Fitting a nanobody to cytochrome c

A surface of short helices and loops poses a mixed chemical problem: charges, nonpolar groups and backbone lie close together, and a binder must repay the cost of stripping water from each polar group it covers. Here that surface belonged to a cytochrome c from Alcaligenaceae, and the binder was a nanobody (VHH). All structures and outcomes were computational predictions; nothing came from an assay.

Target sequence: MKFAFAFAGLSLLVSSAAWANDAQLQRGKELFVSKAVPACAVCHTLKDAGSQGAIGPNLDELKPSADRIMKVLKDGMGAMPSFANSLSQEDMEAVTAYVVKSTGQ

Starting nanobody: QVKLEESGGGLVQAGGSLRLSCAASERLSSDDEMAWFRQAPGAEREFVAVIKWDGGRTYYADSVKGRFTISRDNAKVTVYLQMNNLKREDTAVYFCAVAVVLRPEGRLRVRRYWGQGTQVTVSS

Co-folded model of the target and the binder:
């Protein structure tokens, strides 16, 4: 009789986190494939986006950290432009979340 | 499959101008974009300019901003790169690219196609 009482609270927390991430991930994918200028998919390989870019790194192989992606989006790097003037902080976070999720992190 | 045909490359003196053209074999939608990239000898291919096919938004690499202008002709499905005040560091093979946005069953996919490249050589 002592096994039935310990489970309701944990399930609710997981459900809330999953919903918030889904909206952000959808926005991130839209930015990656089309809404960013230039679109990230033009230069980068990312299997989930159906992109096969050779200009920039293959993101499935690189598996960049969230902090690395944010820094590069803000500052640019080499041939990759800065997006700080064309994407909001929220949009840069959405792209970052999408890339992290899509690369298996 | 979208085929891209580039033209307009050649030899030009520093300070001169060239206009590149790139024609696509299929119509594009408003979410699609066309871009120019370039690759100098021994360097990685780098972004130059992009235009969204809705005709609104453009973006330029810092190294060409104010000197290069990207434009399009929707009816001819052609993108242009007007290059002014050319410098020796602009010497490269220039590649046209198109990103076609697809929504099979509502899921976003992108296909990218490249032209064969056209040589631009800027002499002093």
């Amino acid at each position: 009789m002592k096994f039935a009482f310990a489970f309701a609270g944990l399930s609710l927390l997981v459900s809330s986190a999953a919903w918030a991430n889904d909206a952000q991930l959808q926005r991130g994918k839209e930015l990656f494939v089309s809404k960013a200028v230039p679109a990230c998919a033009v230069c980068h390989t990312l299997k989930d986006a159906g992109s096969q870019g050779a200009i920039g790194p293959n993101l499935d192989e690189l598996k960049p950290s969230a902090d690395r992606i944010m820094k590069v989006l803000k500052d640019g790097m080499g041939a990759m432009p800065s997006f700080a003037n064309s994407l909001s902080q929220e949009d840069m976070e959405a792209v970052t979340a999408y890339v992290v999720k899509s690369t298996g992190q | 499959q979208v085929k891209l045909e580039e033209s307009g490359g050649g030899l030009v003196q520093a300070g001169g101008s060239l206009r590149l053209s790139c024609a696509a074999s299929e119509r594009l939608s408003s979410d699609d974009e066309m871009a120019w990239f370039r690759q100098a000898p021994g360097a990685e291919r780098e972004f130059v300019a992009v235009i969204k096919w809705d005709g609104g938004r453009t973006y330029y690499a810092d190294s060409v901003k104010g000197r290069f202008t990207i434009s399009r002709d929707n009816a001819k499905v052609t993108v242009y790169l007007q290059m002014n005040n050319l410098k020796r560091e602009d010497t490269a093979v220039y590649f046209c690219a198109v990103a076609v946005v697809l929504r099979p069953e509502g899921r976003l996919r992108v296909r990218r196609y490249w032209g064969q490249g056209t040589q631009v050589t800027v002499s002093s």

Numbering ran sequentially along each chain, without an antibody scheme. The starting design, which served as the first lead, could not be placed on the target with confidence.

Mutant 1. Set against the current lead, R57F with Y59L was predicted to bind less well. These CDR2 replacements traded a charge and a phenol for hydrocarbon side chains. Neither design had a dependable pose, so contacts offered no explanation.

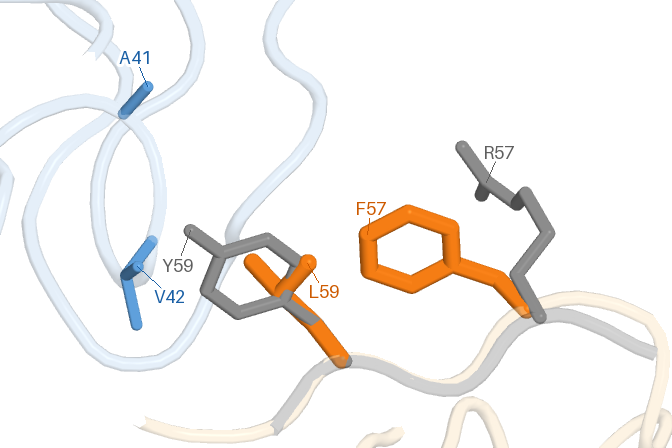
R57F and Y59L near target Ala41 and Val42, with the old binder laid onto the new pose, old side chains gray, new ones orange and target residues blue. In every panel, a dashed line is a polar contact in that particular model; only those that persist from model to model count as bonds in the text.

Mutant 2. Owing to V50Y and L108G, the modelled complex weakened. The first added bulk to CDR2, while the second removed a side chain from CDR3 and allowed more flexibility. The pose stayed uncertain, and their effects could not be separated.

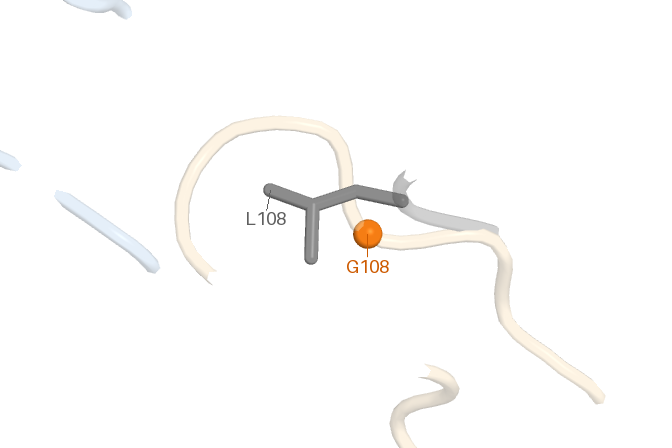
L108G, with the old binder laid onto the new pose and no target residue close enough to draw.

Mutant 3. In silico, the affinity of E33P declined relative to the current lead. Proline removed a CDR1 carboxylate and constrained the backbone. Either might have mattered, but no reliable pose was available to tell.

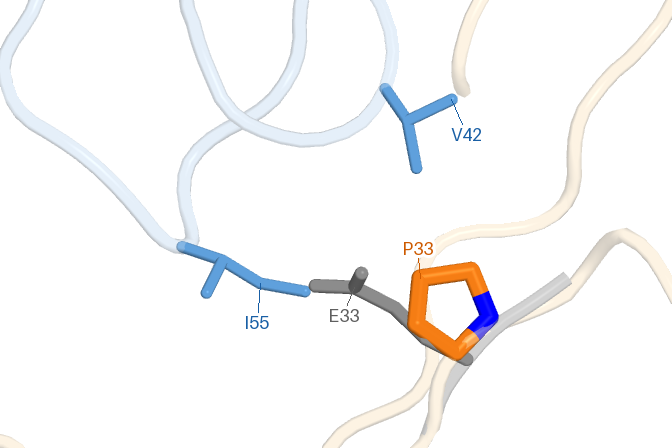
E33P near target Val42 and Ile55, with the old binder laid onto the new pose.

Mutant 4. R57I could be thought of as neutral for predicted binding, and the lead was retained. Exchanging this CDR2 charge for a branched hydrocarbon left the nanobody's placement unresolved.

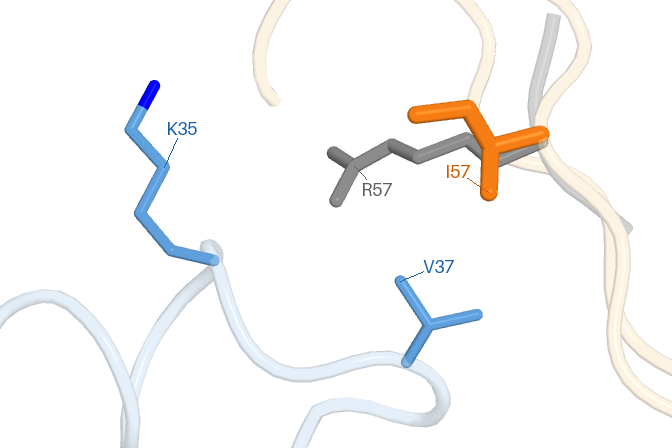
R57I near target Lys35 and Val37.

Mutant 5. Compared with the current lead, V110I was computed to be an inferior binder. It added just one methylene group to CDR3. Space may have been limited there, although the pose was too doubtful to show it.

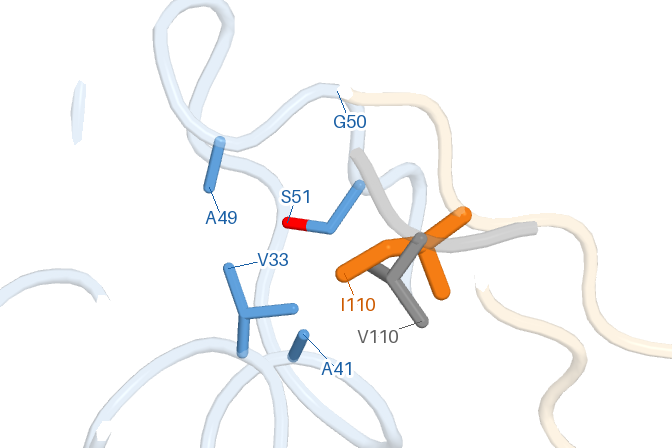
V110I among target Val33, Ala41 and Ala49.

Mutant 6. With K52L, the predicted complex weakened. Leucine lacked the charge and hydrogen-bond donors of the CDR2 lysine, but with docking still ambiguous, no lost partner could be identified.

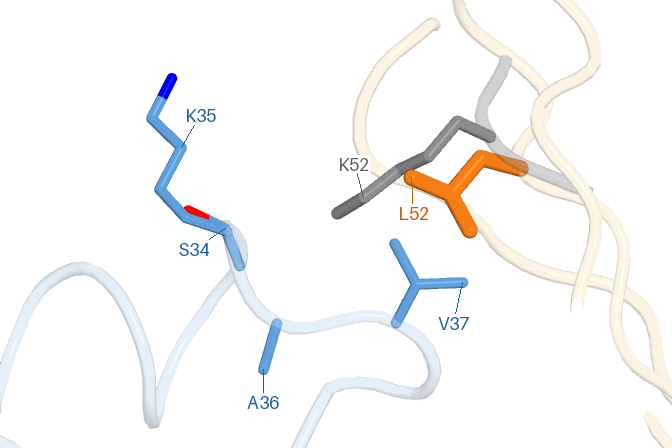
K52L beside target Ser34, Lys35, Ala36 and Val37.

Mutant 7. The computed affinity of L108F was on par with the current lead, which stayed in place. An aromatic ring at this CDR3 position did nothing to settle the pose.

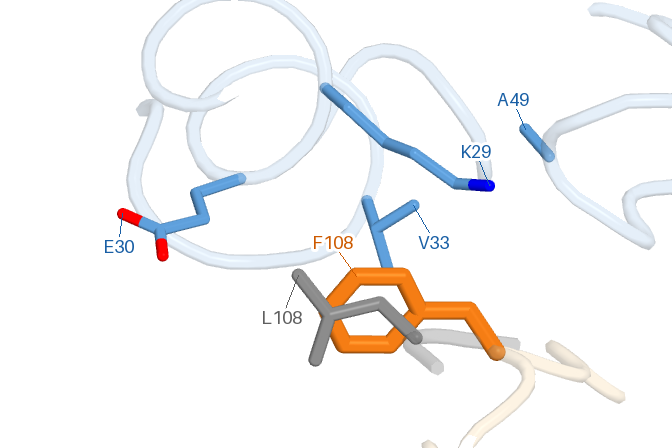
L108F near target Lys29, Glu30 and Val33.

Mutant 8. L108I with V110A amounted to an upgrade in predicted binding and became the current lead. A credible pose now emerged. Binder Ile108 lay against target Lys29, Glu30 and Val33, its backbone hydrogen-bonding to Lys29, while binder Ala110 formed a backbone-to-backbone hydrogen bond with target Ala49. A smaller residue at 110 plausibly let the main chains approach, consistent with the setback from V110I, but neither replacement was tested alone.

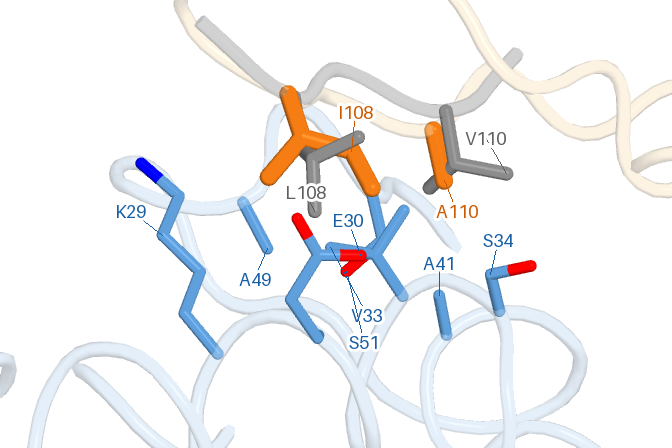
L108I and V110A with target Lys29, Glu30, Val33 and Ala49.

Mutant 9. Against the new lead, A97P with R109K was predicted to be inferior. In CDR3, position 97 made no persistent target contact as either residue. Binder Arg109 had hydrogen-bonded to the backbone of target Lys47 and rested on Ala49 and Gly50; lysine bonded to the Asp48 backbone instead and kept only the Ala49 packing. Binder Glu46 also left target Ala79. The altered contacts or a proline-distorted loop could have been responsible.

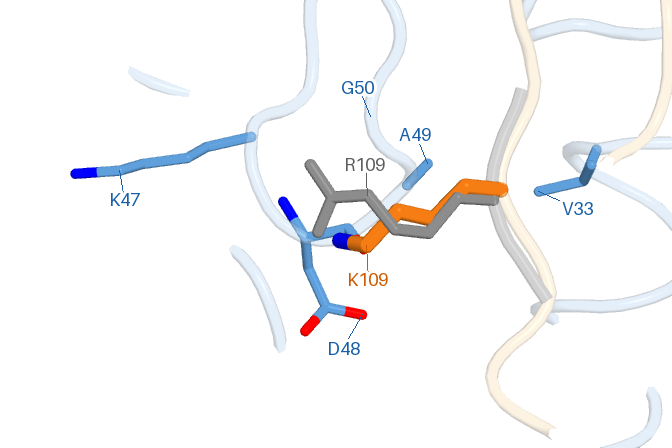
R109K beside target Lys47, Asp48, Ala49 and Gly50.

Mutant 10. Owing to R103Y, the modelled complex weakened. Binder Arg103 in CDR3 had formed a salt bridge with target Glu30, and with tyrosine the pose became unreliable. The charge pair probably helped to anchor the loop.

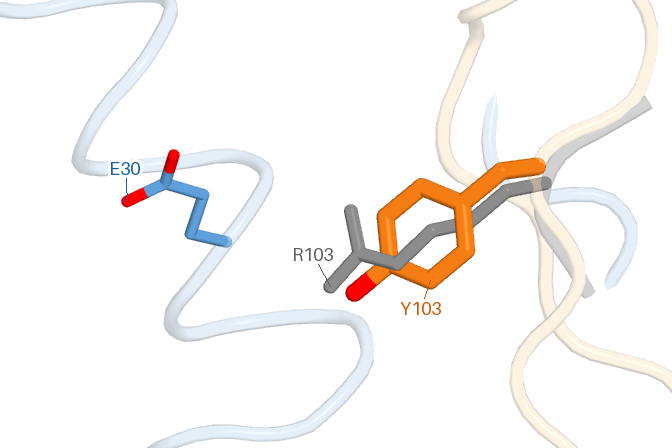
R103Y opposite target Glu30.

Mutant 11. In silico, E33Q improved greatly on the current lead's affinity and succeeded it. In CDR1, glutamate had hydrogen-bonded to the backbone of target Ala39 and packed against Ala39 and Val42. Glutamine kept these contacts and also bonded to the backbones of Ser34 and Ala36. Its amide could donate as well as accept hydrogen bonds without burying a charge, which likely suited this loop. The gain came despite losing contacts from binder Glu46, Phe47 and Tyr59 to target Ala79, Pro38 and Ser82, respectively.

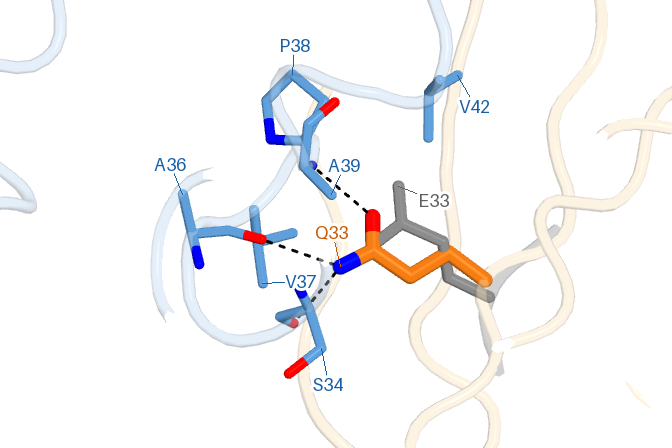
E33Q with target Ser34, Ala36, Ala39 and Val42.

Mutant 12. R109T with R112A represented a severe downgrade in predicted binding. Threonine still met target Ala49 but lost the hydrogen bond to the Lys47 backbone. Binder Arg112, also in CDR3, had bonded to the backbones of target Ala41, Val42, Gln52 and Gly53, whereas alanine only grazed Ala41 and Val42. The salt bridge from binder Arg103 to target Glu30 vanished too, so the damage could not be assigned to one position.

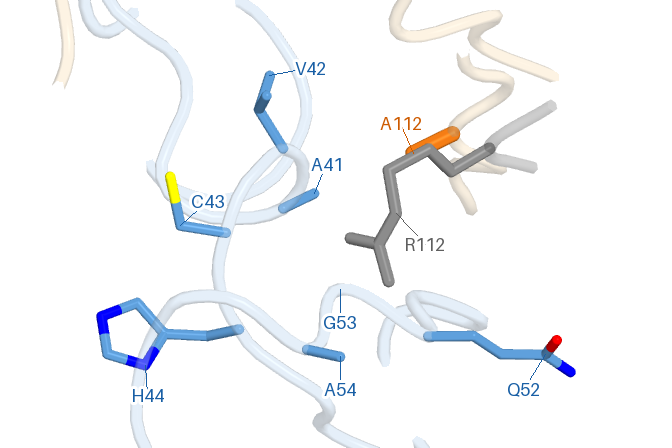
R112A near target Ala41, Val42, Gln52 and Gly53.

Mutant 13. Set beside the current lead, Q33V with R111L was computed to bind far worse, and its pose was no longer trustworthy. Valine could not reproduce the hydrogen bonds of binder Gln33, while Arg111 in CDR3 had merely brushed target Gly50. That made Q33V the likelier cause, though it was not isolated.

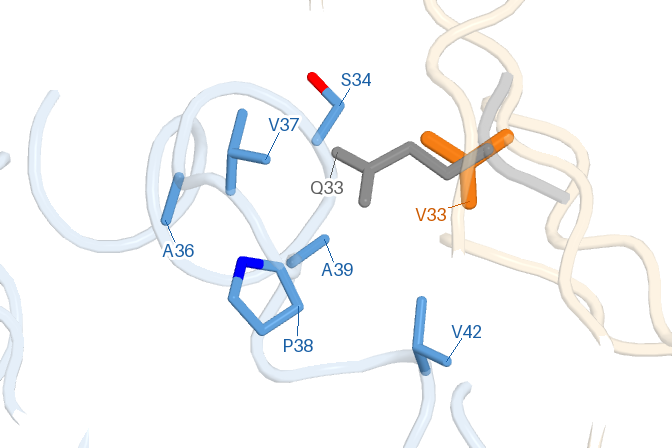
Q33V beside target Ser34, Ala36 and Ala39.

Mutant 14. Through R107D and R112L, the predicted complex strengthened, and this mutant became the current lead. Binder Arg107 in CDR3 had lacked a stable partner; aspartate formed a salt bridge with target Lys29. Leu112 gave up arginine's hydrogen bonds and only skimmed target Val42 and Gly53. Meanwhile, binder Lys52 and the backbone of binder Asp31 gained hydrogen bonds to target Ser34. The new charge pair may have driven the gain, and the bonds of Arg112 were evidently dispensable in this combination.

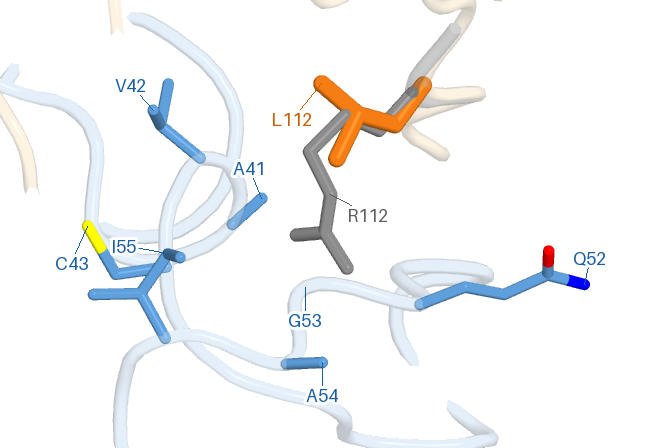
R112L near target Val42 and Gly53.

Mutant 15. The modelled affinity of R57Y with I108H fell far below the current lead's. Tyrosine kept the packing on target Val37 but lost arginine's hydrogen bond to the Lys35 backbone. His108 retained isoleucine's packing partners and added hydrogen bonds to target Lys29 and Ser34. However, binder Asp31 and Lys52 lost their bonds to Ser34, and although Asp31 paired with target Lys35, Lys52 came close to that like charge. The new bonds apparently did not compensate for this rearrangement.

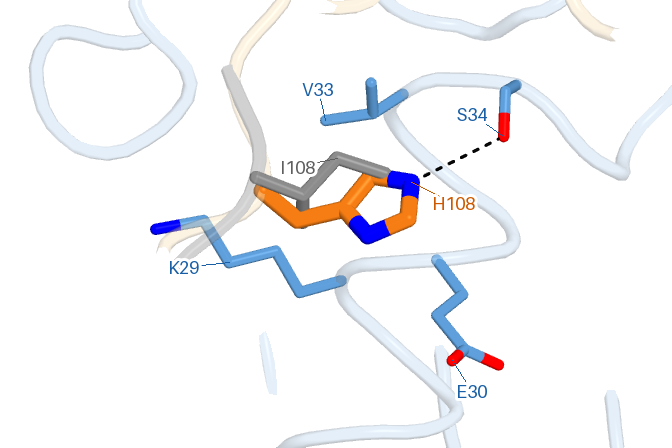
I108H with target Lys29, Glu30, Val33 and Ser34.

Mutant 16. R57T with A110L was a major downgrade in predicted binding. Threonine also kept target Val37 while losing the Lys35 backbone bond. Leu110 preserved the bond to target Ala49 and added packing on Val33 and Ala41. Yet binder Asp31 and Lys52 each lost a hydrogen bond to target Ser34, and Lys52 left Val37. Extra bulk at 110 may have shifted the nanobody, but R57T could equally have contributed.

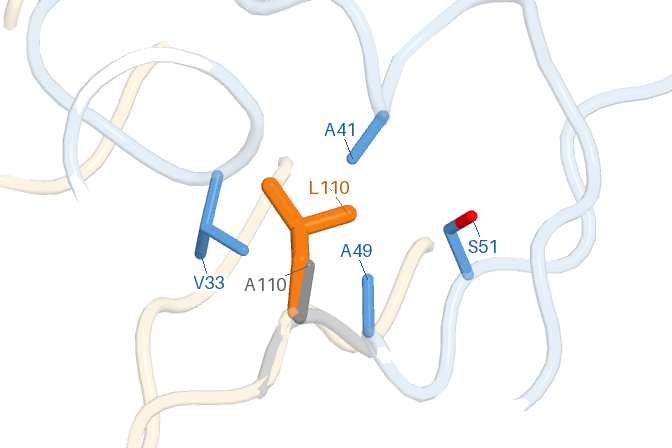
A110L among target Val33, Ala41 and Ala49.

The best design overall was mutant 14, carrying E33Q, R107D, L108I, V110A and R112L. It had a confident modelled interface and was predicted to bind far better than the start.

Final nanobody: QVKLEESGGGLVQAGGSLRLSCAASERLSSDDQMAWFRQAPGAEREFVAVIKWDGGRTYYADSVKGRFTISRDNAKVTVYLQMNNLKREDTAVYFCAVAVVLRPEGDIRARLYWGQGTQVTVSS

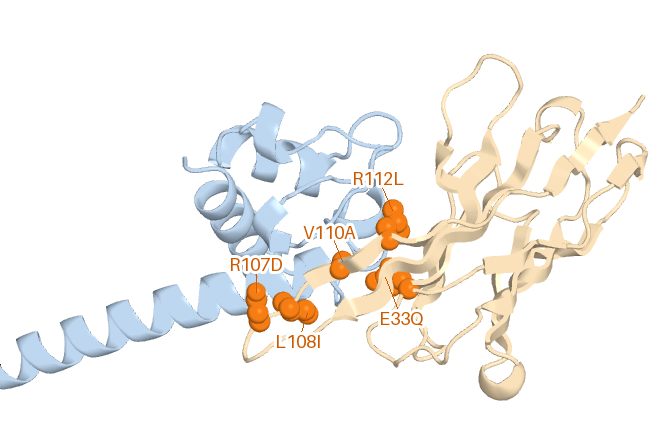
The final complex, with the target pale blue, the binder pale orange and side chains that differ from the start as orange spheres.

The predictions favored a neutral amide at binder position 33, facing the backbone of target Ser34, Ala36 and Ala39. They also favored complementary charges, with binder Arg103 opposite target Glu30 and Asp107 opposite Lys29. With less certainty, since the replacements came together, they favored isoleucine at 108 against that helix and a small residue at 110 beside target Ala49, on which binder Arg109 also packed.

Around this core, binder Asp31 and Lys52 hydrogen-bonded to target Ser34, and Arg57 to the Lys35 backbone, though R57I had been neutral in the starting design. Binder Val50 and Tyr59 covered target Pro38, Val101 met Val33, and framework Phe37 and Arg45 rested on Ile55. The predictions argued against losing the amide at 33 or the positive charge at 103, enlarging residue 110, and gaining local contacts at the expense of the hydrogen bonds around target Ser34.